# Binder replacements against an elongation factor G-binding protein

The target was the elongation factor G-binding protein C-terminal treble-clef zinc-finger domain-containing protein from Micrococcaceae.

Target sequence: MSAEALAGCFVNATRREAAGAVPPFPLAEYHWEAMEFLGWRDQRDRTRAYLVVEVDGVLRGAVLRATHTPGVHGVCALCRDVTELAGVRMFSARRAGDAGRSGNSVATLIHEDFHCNEYARRLPTPMVGALDPELFRPQRVEALQQRCIGFMRRIIG

Starting minibinder: MKEEDIIREFIENINKGDLYGTITIGRFLLFADQLVGYILAFLIDTEKKKIVGFKHEPYDPNSTPEEIAKLMYRILKELYDEYKASQ

Structure prediction before any mutation:
């Protein structure tokens, strides 16, 4: 992934918004083979976040905004991890194109640290005790990827 | 909240491609998720931030959204009732 490809992938952003979507680490430092998506909080405006996922071989990015304060516990809709409930927050993304111009948005619960790649690989203890981790971990990782793709598709329309 | 309203909500979620269901009862969050061939159910105490119950059941992959929704509801209710009975 190049910086140019990243800057150009946002489907619901102005040029200014896309230019502000700077990841916290150099792109070469990410462990891409263990990542189904890339997500991060804006370093300056903590209500803003970014999510990037490959859809049918094409990078697609979305600008997100946190729309709900902590205090309502829920499950991250992307990784569905139940062990990190306190760090889950509602994020909204304006839809691409005319739908977004009309004020339509898509919202879902996401871990605000965006460490969902790690959480999907981590199985809760009761599940490990009842099910074979080596059988189910790959399914959870694949499901994370498909849910990120699905969320992006709801934004694109 | 009535059983039929919850099941209707689960059906709506499934039809949208959201293959999961939740029920909130006070501080408890009941959460059902679908993996290939299984329904997983968790009971979470949100004050203690702990999983206090877990169930899983296989399901027929040819099930309709209504059948899956009813199964999710049944498993969650069983999980909650078993937990309450053990307290």
């Amino acid at each position: 992934m190049s910086a140019e490809a990243l800057a150009g992938c946002f489907v619901n952003a102005t040029r200014r918004e896309a230019a502000g979507a700077v990841p916290p680490f150099p792109l070469a430092e990410y462990h891409w083979e263990a990542m189904e998506f890339l997500g991060w909080r804006d370093q300056r405006d903590r209500t803003r976040a970014y999510l990037v996922v490959e859809v049918d071989g094409v990078l697609r990015g979305a600008v997100l905004r946190a729309t709900h304060t902590p205090g309502v516990h829920g499950v991250c809709a992307l990784c569905r991890d139940v062990t990190e409930l306190a760090g889950v927050r509602m994020f909204s993304a304006r839809r691409a194109g005319d739908a977004g111009r009309s004020g339509n948005s898509v919202a879902t619960l996401i871990h605000e640290d965006f460490h969902c790649n790690e959480y999907a690989r981590r199985l809760p203890t009761p599940m490990v005790g009842a099910l074979d981790p080596e059988l189910f971990r790959p399914q959870r990782v694949e499901a994370l990827q498909q849910r990120c793709i699905g969320f992006m598709r709801r934004i694109i329309g | 909240m009535k059983e039929e309203d919850i099941i209707r909500e689960f059906i709506e979620n499934i039809n949208k491609g959201d293959l999961y269901g939740t029920i909130t009862i006070g501080r408890f969050l009941l959460f059902a998720d679908q993996l290939v061939g299984y329904i997983l159910a968790f009971l979470i105490d949100t004050e203690k931030k702990k999983i206090v119950g877990f169930k899983h059941e296989p399901y027929d992959p040819n099930s309709t959204p209504e059948e899956i929704a009813k199964l999710m509801y049944r498993i969650l209710k069983e999980l909650y009732d078993e937990y309450k009975a053990s307290q």

All structures and effects on binding described here came from a prediction model, not from laboratory measurement.

## Binder strands 2 and 3 and nearby loops

The candidate with Y20S and F42R was predicted to bind far more weakly than the starting design, which remained the template (the best design so far). Binder Tyr20, in a loop, had rested against target Arg80, while Phe42 on strand 3 had covered target Val82 and Pro124. The candidate could not be placed reliably on the target. Shrinking one ring to serine and putting a charge on a nonpolar patch were both plausible causes.

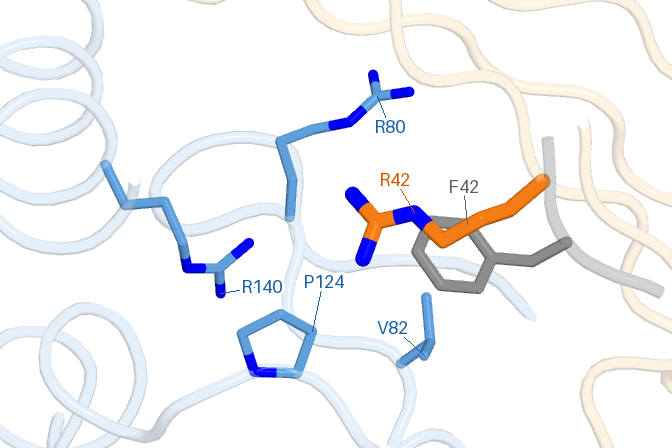
F42R is shown with target Arg80, Val82, Pro124 and Arg140, with the old side chain in gray, the new one in orange and target residues in blue. Dashes in these pictures mark polar contacts in a single prediction; the text follows the consensus of the predictions, so the two can differ.

When it came to L35I, V36T and L40N, computed binding got worse. On binder strand 2, Leu35 had contacted target Phe136 and Arg140, whereas isoleucine met Gln139 and Arg140. In the following loop, Val36 had packed against target Gln139 and made a backbone hydrogen bond to it, but threonine only grazed it. On strand 3, Asn40 gave up the leucine's contact with target Met127. Together, the replacements appeared to loosen the packing.

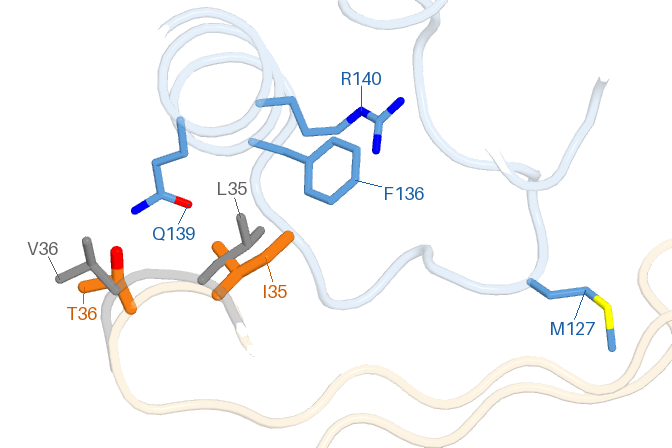
L35I and V36T are shown with target Met127, Phe136, Gln139 and Arg140.

The binder with D18Y, L35R and I44V was expected to bind much less avidly than the template. Its loop residue Asp18 had only brushed target Arg80, while Ile44 on strand 3 had packed against target Val82 and Leu85. No dependable complex emerged. Arginine at binder position 35 may have been repelled by target Arg140, and valine offered less nonpolar surface than isoleucine, but the effects could not be separated.

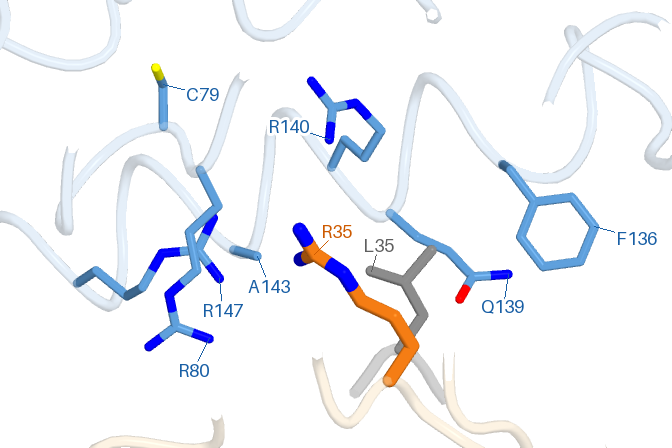
L35R, laid onto the template's pose, is shown with target Arg80, Phe136, Gln139, Arg140 and Arg147.

The Y20M and L40E candidate showed weaker predicted binding than the template. Binder Met20 kept the contact with target Arg80, and Glu40 stayed against target Met127 while adding a salt bridge to Arg140. Elsewhere, contacts shifted, with binder Leu35 losing target Phe136 and binder Thr46 losing target His73. The salt bridge may not have repaid the cost of stripping water from a carboxylate in largely nonpolar surroundings.

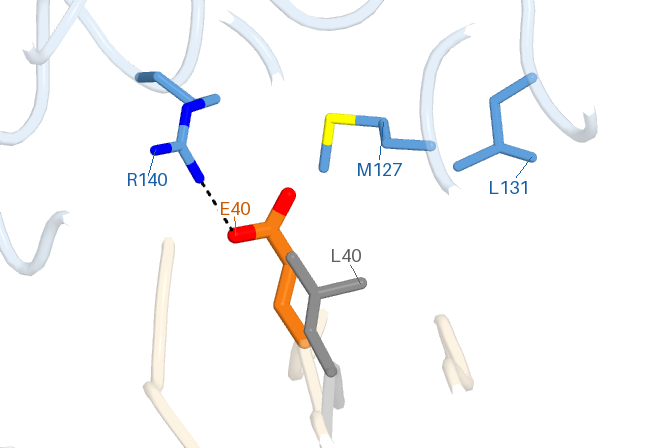
L40E is shown with target Met127, Leu131 and Arg140.

## The target surface from Pro124 to Leu131

With F42Y and F54Q, modelled binding declined. Binder Tyr42 preserved the contacts with target Val82 and Pro124. On strand 4, Phe54 had spanned target Pro126, Met127 and Ala130, but glutamine retained only Met127. Losing that broad hydrophobic cover was the likelier cause, although the hydroxyl added at binder position 42 could have contributed.

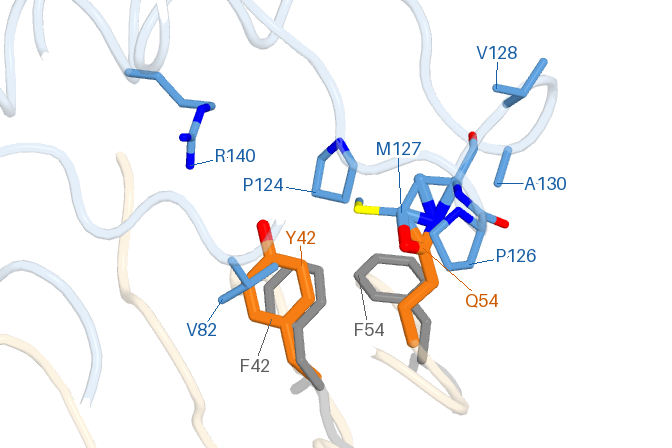
F54Q and F42Y are shown with target Val82, Pro124, Pro126, Met127 and Ala130.

The binder with L35F and L40F was expected to bind about as avidly as the template, and did not displace it. Binder Phe35 kept target Phe136 and Arg140 and added Met127, while Phe40 kept Met127 and added Leu131. However, binder Asp33 no longer packed against target Arg80, nor binder Ile51 against target Pro124. The larger rings seemed to fit, with gains offset by losses.

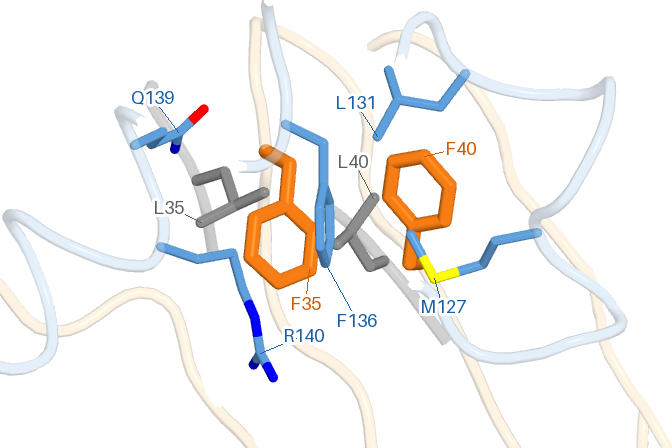
L35F and L40F are shown with target Met127, Leu131, Phe136, Gln139 and Arg140.

## The target helix at Phe136 and the binder loop at positions 18–20

The D18W and V36K candidate was predicted to bind more strongly, and it became the template. Binder Trp18 reached target Arg154, where the aspartate had only skimmed Arg80. Binder Lys36 lacked the backbone hydrogen bond to target Gln139 but lay along Leu135, Phe136 and Gln139, probably using its long hydrocarbon stem. Either replacement could have helped. Binder Asp33 also gained a salt bridge to target Arg147, though this had appeared in unimproved candidates too.

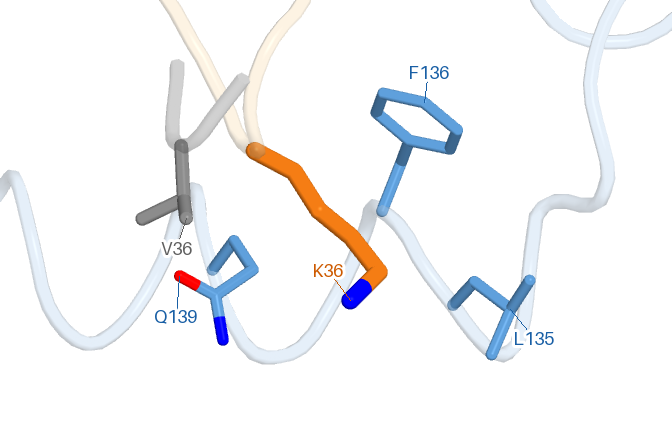
V36K is shown with target Leu135, Phe136 and Gln139.

When it came to L29P and L35A, computed binding fell sharply. In the template, binder Leu29 lay lightly against target Val75 and Leu85, and Leu35 packed against target Phe136, Gln139 and Arg140. The model found no convincing arrangement for the candidate. Proline, which lacks a backbone NH, may have disrupted strand 2, while alanine would have removed most of the packing at binder position 35.

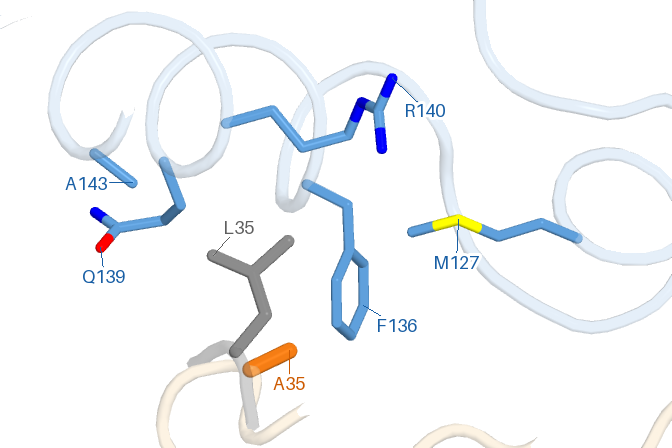
L35A, laid onto the template's pose, is shown with target Met127, Phe136, Gln139 and Arg140.

The binder with W18F and L35Y was expected to bind far less avidly than the template. Its placement was too uncertain to show what became of the contacts of binder Trp18 with target Arg154, or of Leu35 with the target helix. Phenylalanine had been tolerated at binder position 35 alongside L40F, so ring size alone was an unlikely explanation. The tyrosine hydroxyl or the smaller ring at position 18 may have been responsible.

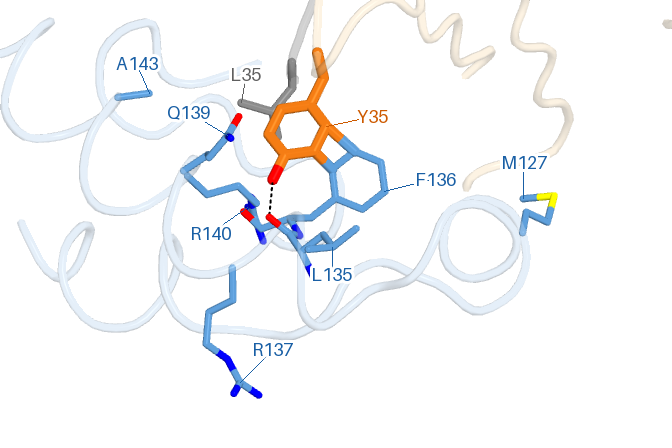
L35Y is shown with target Met127, Leu135, Phe136, Gln139 and Arg140.

The candidate with W18D, Y20M and Y38R showed stronger predicted binding and became the template. Restoring binder Asp18 gave up target Arg154 for a faint touch on Arg80. Binder Met20 packed against Arg80 as the tyrosine had, and Arg38 on strand 3 took over the contact of Tyr38 with target Phe136. Arginine can pair favorably with an aromatic ring, but the contacts did not explain the gain. Trp18 was evidently dispensable here, and Y20M, seen earlier in a poorer candidate, was not necessarily harmful.

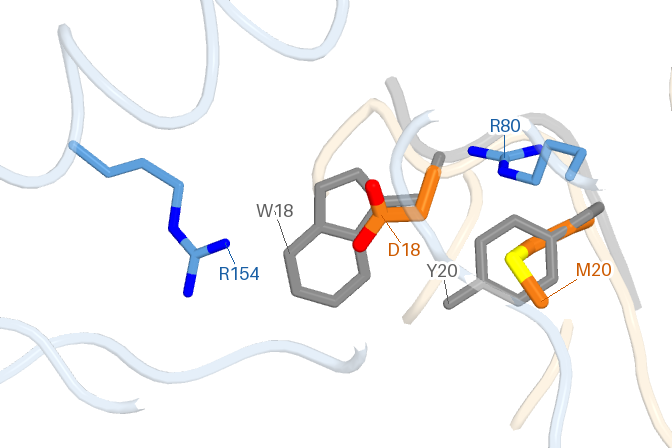
W18D and Y20M are shown with target Arg80 and Arg154.

## The target's Arg80 loop and the patch around Met127

With D33N and F54L, modelled binding became much worse, and no reliable pose was obtained. Binder Asp33 on strand 2 had formed a salt bridge with target Arg80, which neutral asparagine could not reproduce. Leucine at binder position 54 remained hydrophobic but lacked the flat ring that had covered target Pro126, Met127 and Ala130. Either loss could have mattered.

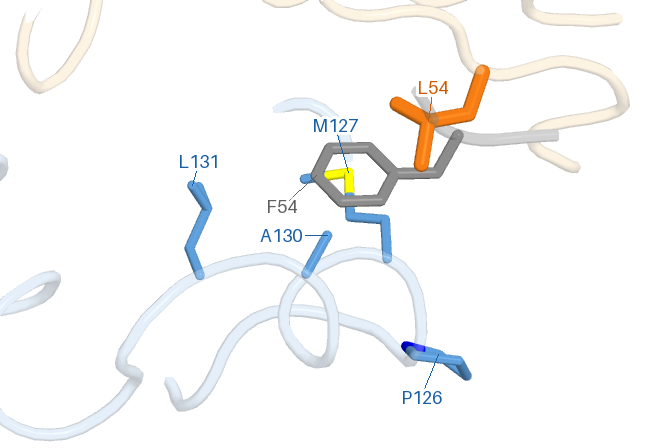
F54L is shown with target Pro126, Met127, Ala130 and Leu131.

The binder with R38V, F42M and I44L was expected to bind much less avidly than the template. Binder Val38 still met target Phe136, but Met42 kept Val82 while losing Pro124, and Leu44 kept Leu85 while losing Val82. Binder Leu35 also lost target Arg140. All the new side chains were nonpolar, suggesting that strand 3 needed particular shapes as well as hydrophobicity.

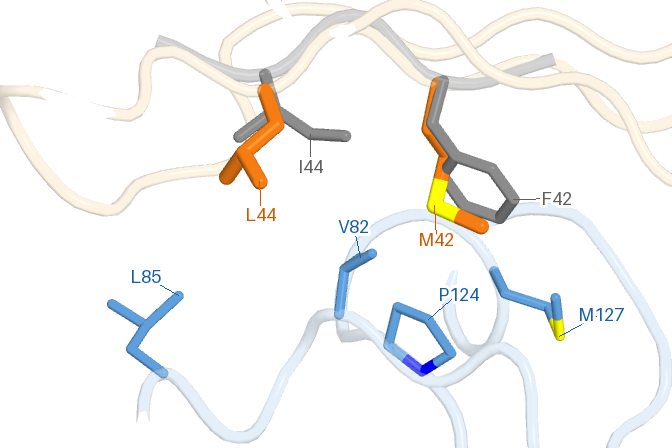
F42M and I44L are shown with target Val82, Leu85, Pro124 and Met127.

The F31A, I44K and I51V candidate was predicted to bind far more weakly than the template. Binder Phe31 on strand 2 had covered target Val75, Arg80 and Val82, whereas alanine scarcely reached Val82. Binder Lys44 traded packing on target Val82 and Leu85 for hydrogen bonds to the backbone of Val82 and Glu84. On strand 4, Val51 retained the isoleucine's contacts with target Val82, Pro124 and Pro126 and added Thr83. The damage therefore probably arose at binder position 31, position 44 or both.

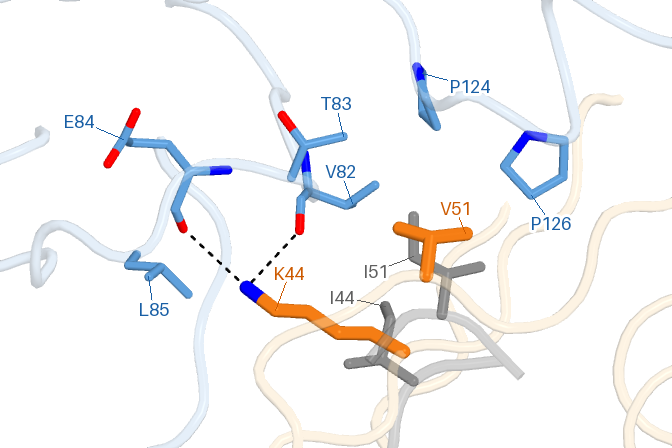
I51V and I44K are shown with target Val82, Thr83, Glu84, Leu85, Pro124 and Pro126.

When it came to K36L and F54L, computed binding dropped steeply. Binder Leu36 touched the same target residues as the lysine, although nearby Arg38 lost target Phe136. Binder Leu54 held only target Met127, relinquishing Pro126 and Ala130, just as glutamine had. This repeated pattern pointed to a need for the ring at position 54, without excluding a cost from K36L.

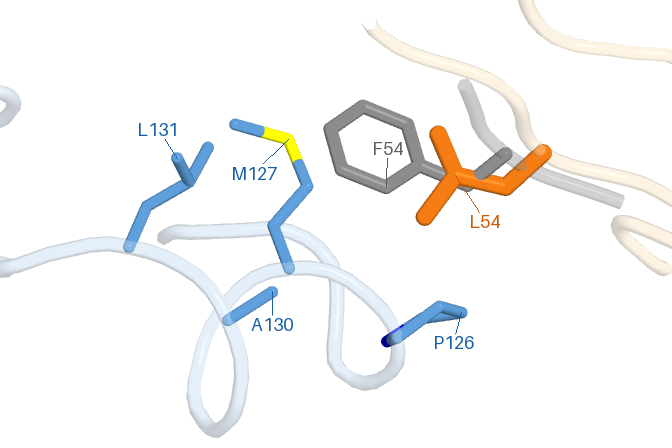
F54L is shown with target Pro126, Met127, Ala130 and Leu131.

The binder with L19D and M20F was expected to bind more avidly than the template, and both replacements were kept. Binder Leu19 had made only marginal contact with target Arg80, whereas aspartate formed a salt bridge with it, joining the one from binder Asp33. Binder Phe20 maintained the packing on Arg80 and extended it to target Ala77. Complementary charge and wider packing both plausibly contributed.

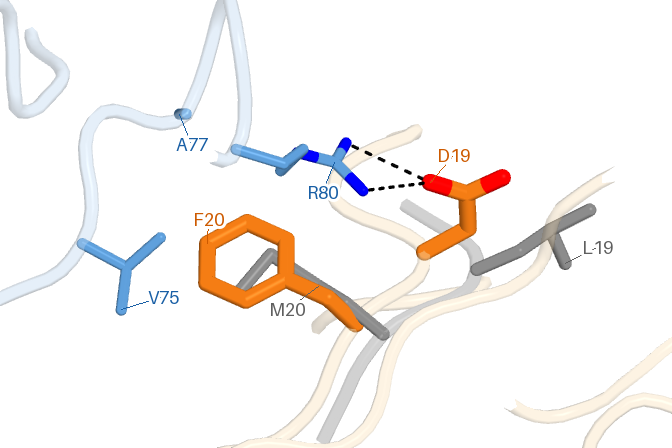
M20F and L19D are shown with target Val75, Ala77 and Arg80.

## The complete interface

That candidate was the best overall, with a confidently modelled interface and far stronger predicted binding than the starting design. It differed from the start by L19D, Y20F, V36K and Y38R.

Final minibinder: MKEEDIIREFIENINKGDDFGTITIGRFLLFADQLKGRILAFLIDTEKKKIVGFKHEPYDPNSTPEEIAKLMYRILKELYDEYKASQ

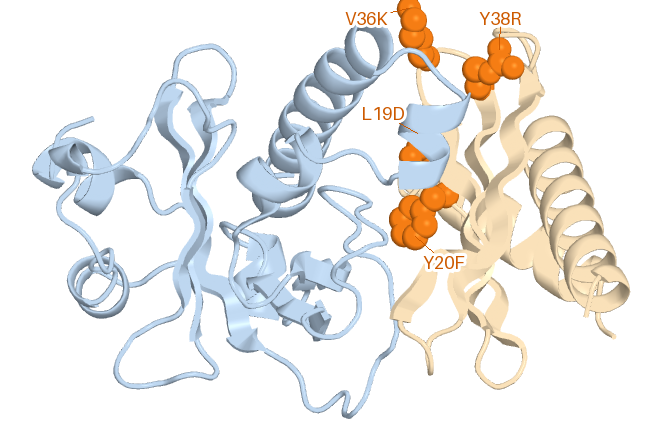
The whole final complex is shown with the target in pale blue, the binder in pale orange and the side chains that differ from the start as orange spheres.

Because replacements were always made in combination, preferences at individual positions remained inferences. Around target Arg80, the predictions favored aspartates at binder positions 19 and 33, flanked by phenylalanines at 20 and 31. Across the nonpolar surface formed by target Val82, Leu85 and Pro124 through Ala130, they favored binder Phe42, Ile44 and Phe54, with a branched aliphatic residue at 51. Every candidate that altered position 42, 44 or 54 fared worse, even when the replacement was conservative.

Toward target Met127 and the helix bearing Phe136, the predictions favored leucines at binder positions 35 and 40, with a pair of phenylalanines about equally acceptable. The long side chains of binder Lys36 and Arg38 suited the neighborhood of target Phe136. The predictions argued against proline in strand 2, against shrinking the central rings, and against polar or charged residues at binder positions 35, 40, 42, 44 and 54, even where these offered a new salt bridge or hydrogen bond.